Antibody Fv design against a cyanobacterial anti-sigma factor antagonist

The binder covers a surface of this Cyanophyceae anti-sigma factor antagonist made up of a helix face, the strands beside it, a loop near the C-terminus and part of the N-terminal tail.

Target sequence: MMQTMTAPRATVIRPNGHFNAANAADFQQYLTAEVTQATHDCVVVNLEQVESMDSAGLMVLVHGLRVAQSLGKSFHLCSVAPSIRIIFELTQLDSVFEILDTPIEVTAA

Starting Fv: VH: EVQLQQSGAELVRPGALVKLSCKASGFNVKFFYMHWVKQRPEQGLEWIGRIQLILESLIYDPKFQGKASITADTSSNTAYLQLSSLTSEDTAVYYCARIDSKESPRGMDYWGQGTSVTVSS VL: DIQMTQSPASLSVSVGETVTITCRASENIYNYLAWYQQKQGKSPQLLVYAASNLADGVPSRFSGSGSGTQYSLKINSLQSEDFGNYYCQHGSRYEPWTFGGGTKLEIK

Predicted structure:
């Protein structure tokens, strides 16, 4: 009767604001802690509330993905605004990340 | 146009070492996951491992730990598979492959033509 | 590690017939499953990704289905160019990949 029709369980991380050289260290510490402490093997970073991002912010996301892979966890991005998506494309980092076109339905942690 | 051009066939002796190449065009290997796959004669596909240079991520199937060494060079846009201490079990065709970054979940839609390695005494 | 059990190992069928190849995973793989066709002497080519999406240029007589631990590739009205080997594969861009054992599809 009930089949496995639901999306995988995931830990969802929802950062906000501007991600740039001025706050990259704080963002990196936050993201690393959340990825490390995540109870599910699937991590989703929802960028809906991110207003802007530069290359320093992108490298924080790269670091988060690297941490996730070292722990055997998958790392996904979703809700990437068009203005932010262009930055991924210009740096070719869109090929490094799993970017979902729509938010994943997840069970809250 | 995305292409993966692999090096030519190898005939080698047992105990030797061989290094296979996979030259990419149409994309930069630095930004992609590059995979290697083994296929013994008349047998199926076995995943060897993969590398991602930005992430400094290198993962092997346990069966290939100590046998295979995967590297890549951004200046030549080439991925490499090195096989050591060769035996007859290493006689196979070796493929490199790349995952299409635009589709999720993903599959390998870009494969090299394969490199035949024959280990004979 | 996730193990993939593919069946049947071989089929001998005629042009125009319909076949189904199955792949069973040792645990839920959440539709992270692809199907490949490999003709003799050639590299594998992607047919289906995400369990049910046809890759570009793949004829509509191919279809993928399934969820959870059980997945299928169906080929309607076989053509002569469809004979060869078929493989299922589990894995995302991050995870170790696992191939099924393959299915050899031969002309009867």
């Amino acid at each position: 009767m009930m089949q496995t029709m639901t999306a995988p369980r995931a830990t969802v991380i929802r950062p906000n604001g501007h991600f740039n050289a001025a706050n990259a260290a704080d963002f990196q510490q936050y993201l690393t802690a959340e990825v490390t402490q995540a109870t599910h093997d699937c991590v989703v970073v929802n960028l809906e509330q991110v207003e802007s991002m530069d290359s320093a912010g992108l490298m924080v996301l790269v670091h988060g993905l690297r941490v996730a892979q070292s722990l055997g966890k998958s790392f996904h991005l979703c809700s990437v605004a068009p203005s932010i998506r262009i930055i991924f494309e210009l740096t070719q980092l869109d090929s490094v990340f799993e970017i979902l076109d729509t938010p994943i339905e997840v069970t809250a942690a | 146009e995305v292409q993966l051009q692999q090096s030519g066939a190898e005939l080698v002796r047992p105990g030797a070492l061989v290094k296979l190449s996979c030259k990419a065009s149409g994309f930069n290997v630095k930004f992609f996951y590059m995979h290697w796959v083994k296929q013994r004669p008349e047998q199926g596909l076995e995943w060897i491992g993969r590398i991602q240079l930005i992430l400094e991520s290198l993962i092997y199937d346990p069966k290939f730990q100590g046998k295979a060494s995967i590297t890549a060079d951004t200046s030549s846009n080439t991925a490499y598979l090195q096989l050591s201490s060769l035996t007859s079990e290493d006689t196979a065709v070796y493929y490199c492959a790349r995952i299409d970054s635009k589709e999720s979940p993903r599959g390998m839609d870009y494969w090299g033509q394969g490199t035949s390695v024959t280990v004979s005494s | 590690d996730i193990q993939m059990t593919q069946s049947p190992a071989s089929l001998s069928v005629s042009v125009g017939e319909t076949v189904t190849i199955t792949c069973r995973a040792s645990e839920n793989i959440y539709n992270y499953l692809a199907w490949y066709q490999q003709k003799q002497g050639k590299s594998p080519q992607l047919l289906v990704y995400a369990a049910s999406n046809l890759a570009d240029g793949v004829p509509s007589r191919f279809s993928g289905s399934g969820s959870g631990t059980q997945y299928s590739l169906k080929i309607n009205s076989l053509q002569s160019e469809d004979f060869g080997n078929y493989y299922c594969q589990h894995g995302s861009r991050y995870e170790p990949w696992t191939f099924g054992g393959g299915t050899k599809l031969e002309i009867k």

HC and LC mark the binder's heavy and light chains, each numbered sequentially; residues without a chain label belong to the target. All structures and binding outcomes here are computed predictions, not measurements.

1. Changing LC tyrosine 30 to asparagine in CDR-L1 gives a candidate that ranks worse than the starting design. The tyrosine ring rests against Pro8 in the target's tail, whereas the asparagine variant cannot be placed reliably. A small polar amide is probably a poor replacement for an aromatic face against proline. LC Tyr30 stays.

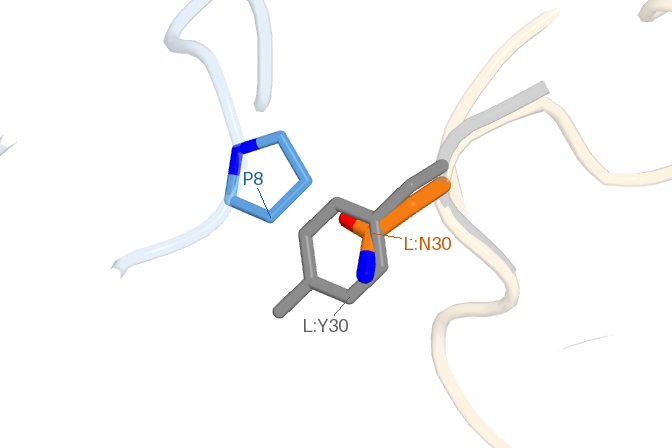
LC tyrosine 30 to asparagine near Pro8, overlaid on the earlier pose, with the old side chain gray, the new one orange and the target blue. Dashes in these pictures mark polar contacts in a single prediction; a bond that most other predictions lack is treated as absent in the text.

2. Substituting HC phenylalanine 31 to histidine in CDR-H1 is predicted to boost binding. Phenylalanine lies against Gln92 and Leu93. Histidine gives up Leu93 but adds a hydrogen bond to Gln92 and keeps the backbone bond to Ser95, while HC Arg50 gains a bond to Gln69. A polar ring may suit the glutamine in this setting. This becomes the running best.

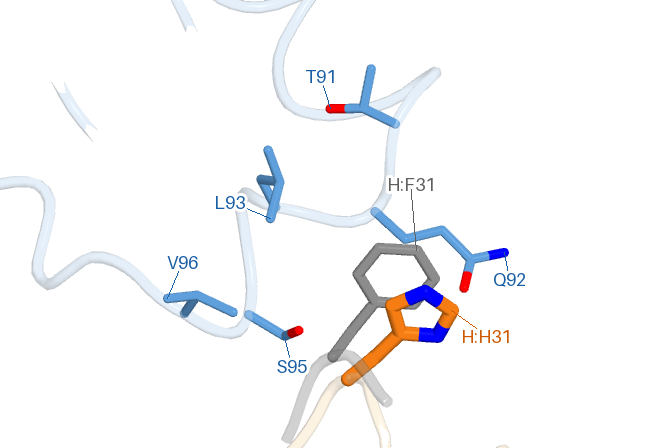
HC phenylalanine 31 to histidine beside Gln92, Leu93 and Ser95.

3. With HC tyrosine 33 to phenylalanine in CDR-H1, the candidate scores far below the running best. Tyrosine touches Val96 and hydrogen-bonds to its backbone and to Gln69; with phenylalanine, no dependable complex emerges. Only the hydroxyl has been removed, so its bonds appear to anchor the interface. The tyrosine is retained.

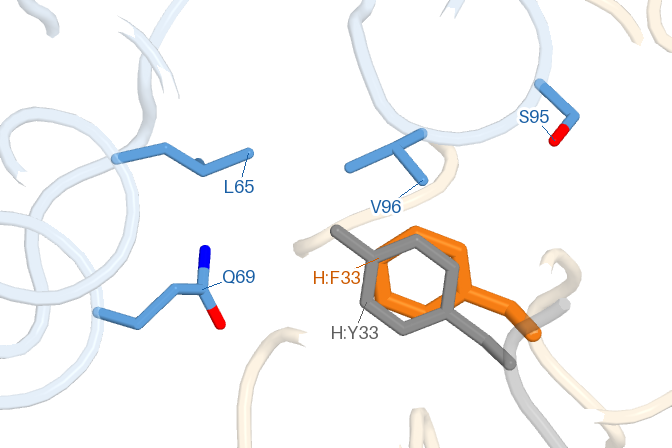
HC tyrosine 33 to phenylalanine among Leu65, Gln69, Ser95 and Val96.

4. Together, HC serine 101 to alanine in CDR-H3 and LC tyrosine 94 to lysine in CDR-L3 come out far ahead in the prediction. The serine has no stable contact in the running best, but alanine meets Val96 and bonds backbone to backbone with Ser95. The tyrosine lies against Gln69, Ser74 and Glu98 and bonds to the Phe75 backbone, whereas lysine makes no lasting contact.

The binder shifts: HC Asp100 engages Ser95 and HC Gln52 reaches Val96, while the HC His31–Ser95, HC Arg50–Gln69 and HC Leu55–Val96 contacts lapse. Removing the bulky ring may let CDR-H3 settle onto the target loop, though neither substitution is tested alone. Both are carried forward.

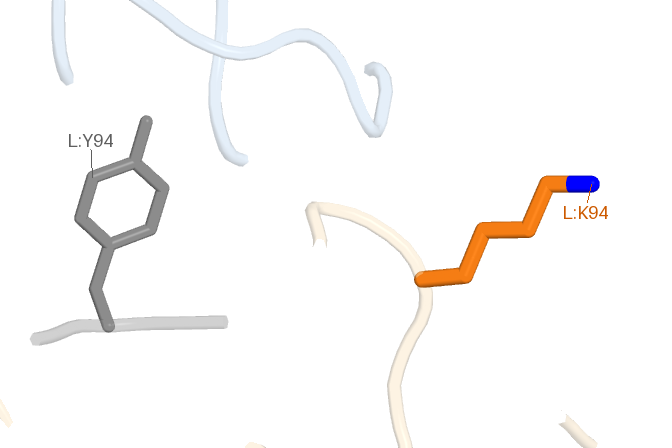
LC tyrosine 94 to lysine, with the old binder overlaid on the new pose and no target residue near enough to draw.

5. LC asparagine 31 to aspartate in CDR-L1 leaves predicted binding about level. Asparagine has no regular partner, and aspartate hydrogen-bonds to Thr6, including its backbone. Bonds to a probably exposed tail may do little more than replace bonds to water. The running best is unchanged.

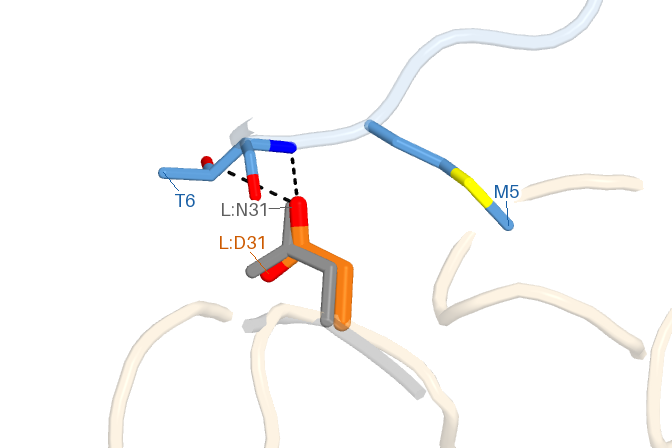
LC asparagine 31 to aspartate next to Met5 and Thr6.

6. The candidate combining HC tyrosine 33 to methionine, HC aspartate 100 to serine (CDR-H3) and LC tyrosine 30 to leucine is expected to be a much weaker binder. The original residues engage Gln69 and Val96, Ser95, and Pro8, respectively, and the variant's placement is uncertain. Losing the HC Tyr33 hydroxyl could suffice, as candidate 3 suggests, but the effects cannot be separated. None is kept.

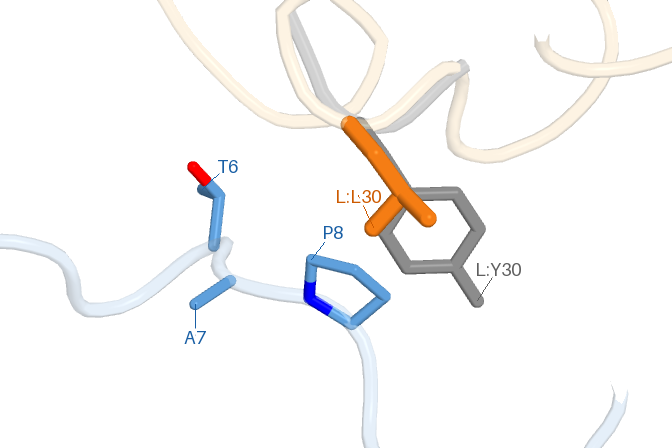
LC tyrosine 30 to leucine near Thr6, Ala7 and Pro8, overlaid on the earlier pose.

7. HC histidine 31 to phenylalanine, HC aspartate 100 to glycine and HC alanine 101 to proline jointly rank far worse. The original residues bond to Gln92 and Ser95 and touch Val96; the variant has no trustworthy pose. Glycine lacks the carboxylate and proline lacks a backbone NH, so the hold on Ser95 may be what fails. The set is dropped.

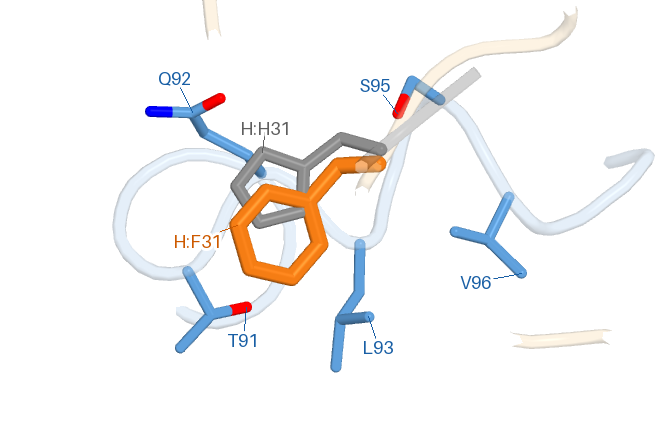
HC histidine 31 to phenylalanine beside Gln92, Leu93 and Ser95.

8. A candidate with LC asparagine 31 to aspartate, plus LC arginine 93 to alanine and LC glutamate 95 to arginine in CDR-L3, scores above the running best. LC Asp31 bonds to the Thr6 backbone. LC Arg93 by now forms a salt bridge with Asp41 and a bond to the Gly72 backbone, which alanine trades for contact with Lys73. LC Arg95 just grazes Gln69, where glutamate has no stable partner.

Elsewhere, HC Arg50 regains Gln69, HC Ile54 meets Val62 and HC Leu55 returns to Val96, while HC Asp100 sits less closely against Ser95. Since the aspartate alone is neutral, the CDR-L3 pair probably contributes, perhaps by letting CDR-H2 seat better. All three enter the running best.

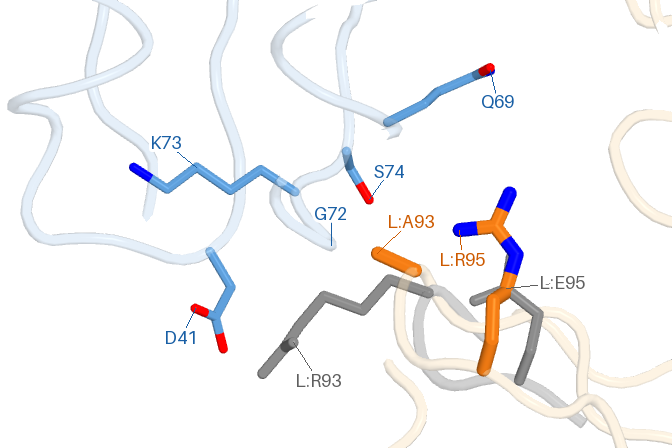
LC arginine 93 to alanine and LC glutamate 95 to arginine near Asp41, Gln69, Gly72 and Lys73.

9. LC lysine 94 to arginine is predicted to diminish binding sharply. Unlike lysine, arginine lies against Lys73 and Ser74, and the binder moves. New contacts form with Arg66, Gln69 and Ala7, but HC Ile54 leaves Val62, HC Pro105 leaves Glu98 and HC Arg106 loses its bond to Ser74. The charge is unchanged, so the larger guanidinium group may be displacing more useful contacts. Lysine remains.

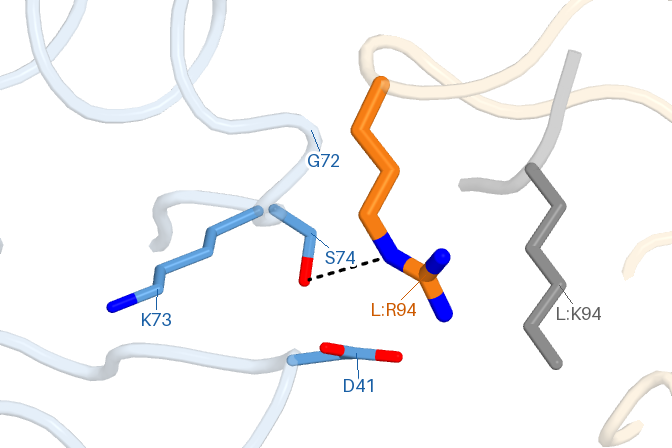
LC lysine 94 to arginine beside Lys73 and Ser74, with the old binder overlaid on the new pose.

10. Pairing HC glutamine 52 to isoleucine with HC isoleucine 54 to phenylalanine, both in CDR-H2, puts the candidate far behind in the prediction. The glutamine only brushes Val96, while HC Ile54 fits against Val62 and Leu93. The variant yields no reliable complex. A phenyl ring may be too large for that hydrophobic patch, although the other substitution could also be responsible. Neither is adopted.

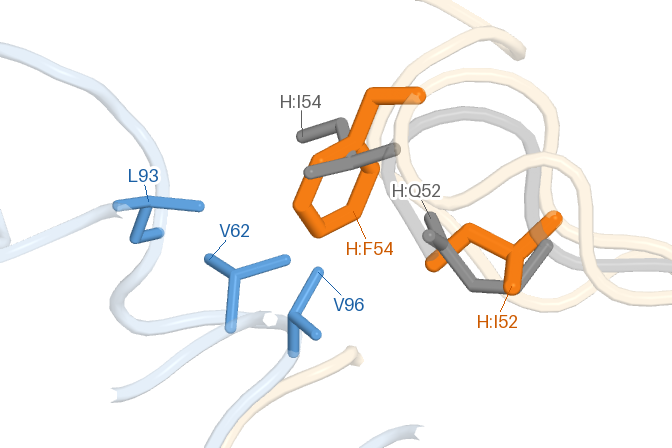
HC glutamine 52 to isoleucine and HC isoleucine 54 to phenylalanine near Val62, Leu93 and Val96, overlaid on the earlier pose.

11. After HC glutamate 56 to serine in CDR-H2, the design ranks worse. Glutamate forms a salt bridge with Arg66 on the helix, which the short, neutral serine scarcely reaches. The HC Ile54–Val62 and HC Arg106–Ser74 contacts also disappear, though HC Asp100 moves against Ser95. The charge pair seems to help hold CDR-H2 in place, and the glutamate stays.

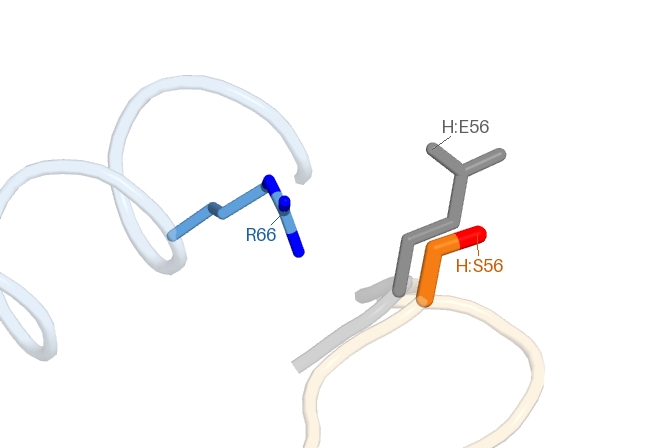
HC glutamate 56 to serine opposite Arg66.

12. HC tyrosine 33 to glutamine with HC leucine 55 to tyrosine (CDR-H2) scores far below the running best. HC Tyr33 bonds to Gln69 and Val96, and HC Leu55 nestles against Leu65 and Val96; the variant's binding mode is unresolved. Glutamine can hydrogen-bond but lacks tyrosine's reach and ring, and the new tyrosine may crowd the helix. Either could explain the drop, and both are discarded.

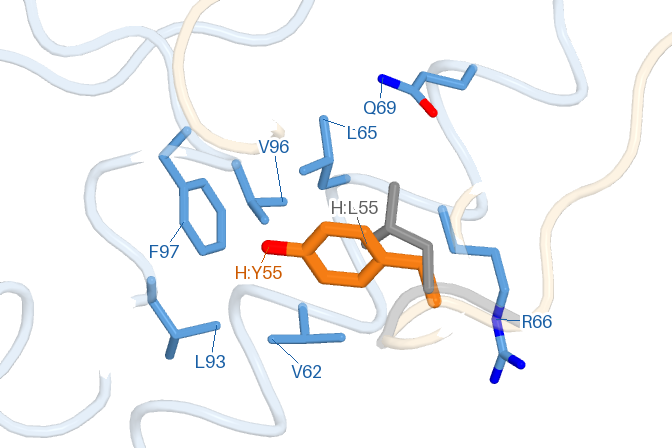
HC leucine 55 to tyrosine among Val62, Leu65, Arg66 and Val96, overlaid on the earlier pose.

13. Combining HC leucine 55 to isoleucine and LC lysine 94 to histidine is expected to give a weaker binder. Isoleucine keeps Leu65 but exchanges Val96 for Val62. Where lysine stays clear, histidine contacts Leu65, Phe75, Phe97 and Glu98 and bonds to the Phe75 and Val96 backbones. The pose shifts, gaining contacts at Arg66, Gln69 and Ser95 but losing the same HC Ile54, HC Pro105 and HC Arg106 contacts as candidate 9. That resemblance points toward LC position 94 without isolating it. The running best stands.

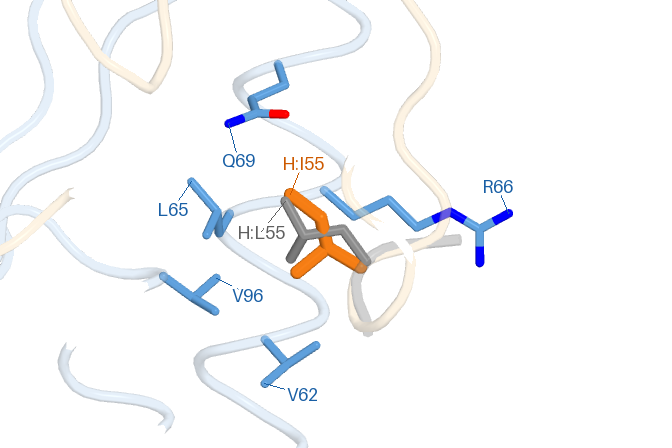
HC leucine 55 to isoleucine near Val62, Leu65 and Val96.

14. HC glutamate 103 to leucine and HC proline 105 to asparagine in CDR-H3, with LC aspartate 31 to methionine, come out far behind in the prediction. The glutamate has no settled partner, the proline rests on Glu98 and the aspartate bonds to the Thr6 backbone. The variant cannot be positioned with confidence. Replacing proline may loosen CDR-H3, but the contacts do not single out a cause. None is carried forward.

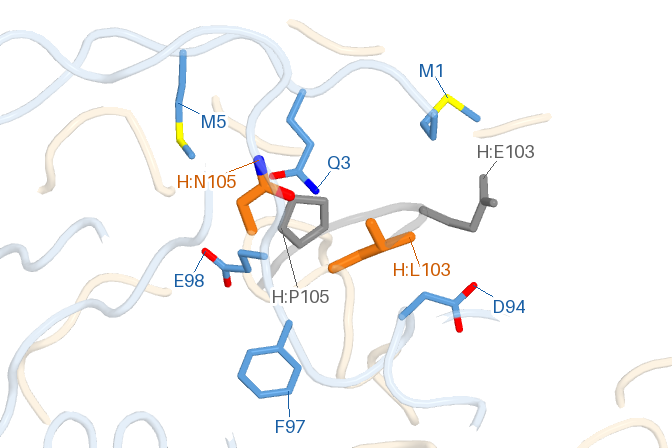
HC glutamate 103 to leucine and HC proline 105 to asparagine near Met5, Asp94 and Glu98, overlaid on the earlier pose.

15. On its own, HC histidine 31 to phenylalanine ranks about the same as the running best. Both rings lie against Gln92, and histidine no longer hydrogen-bonds to it in this background. Its advantage in candidate 2 therefore seems to depend on context, and the drop in candidate 7 more likely arises in CDR-H3. Histidine stays.

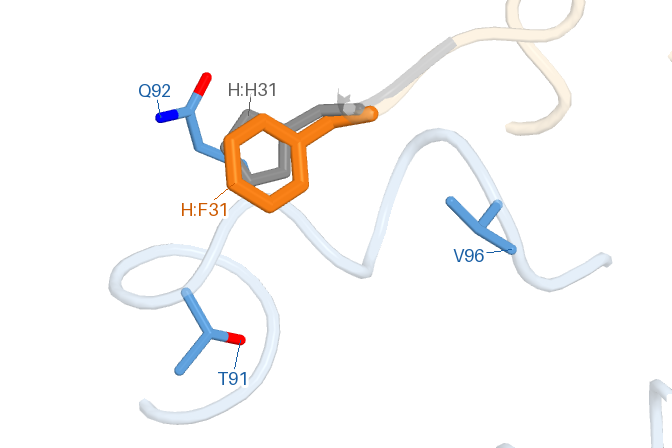
HC histidine 31 to phenylalanine beside Thr91, Gln92 and Val96.

The best design overall is candidate 8, which ranks far better than the start and has a confidently predicted interface. It carries HC His31, HC Ala101, LC Asp31, LC Ala93, LC Lys94 and LC Arg95.

Final Fv: VH: EVQLQQSGAELVRPGALVKLSCKASGFNVKHFYMHWVKQRPEQGLEWIGRIQLILESLIYDPKFQGKASITADTSSNTAYLQLSSLTSEDTAVYYCARIDAKESPRGMDYWGQGTSVTVSS VL: DIQMTQSPASLSVSVGETVTITCRASENIYDYLAWYQQKQGKSPQLLVYAASNLADGVPSRFSGSGSGTQYSLKINSLQSEDFGNYYCQHGSAKRPWTFGGGTKLEIK

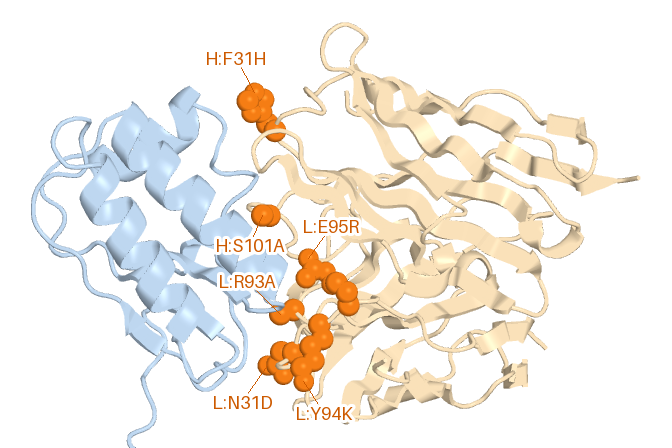
The final complex, with the target pale blue, the binder pale orange and the side chains that differ from the start as orange spheres.

The predictions favor a binder centered on Ser95, Val96 and the neighboring helix. The clearest requirement is tyrosine at HC 33, bonding to Gln69 and the Val96 backbone. Around it, the best model uses aspartate at HC 100 and a small residue with a free backbone NH at HC 101 against Ser95, and aliphatic HC Ile54 and HC Leu55 against Val62, Leu65, Leu93 and Val96, though these are only varied in combination. Complementary charges line the rim: HC Glu56 with Arg66, and the untested HC Lys102 with Asp94 and HC Arg106 with Glu98. Tyrosine is preferred at LC 30 against Pro8, while HC 31 accepts either histidine or phenylalanine.

The predictions disfavor removing the HC Tyr33 hydroxyl or the HC Glu56 charge and, less certainly, putting aromatic bulk at HC 54 or 55 or disturbing HC 100, 101 and 105. At LC 94 they favor lysine, which stays clear of the target, over side chains whose extra contacts come with a different pose.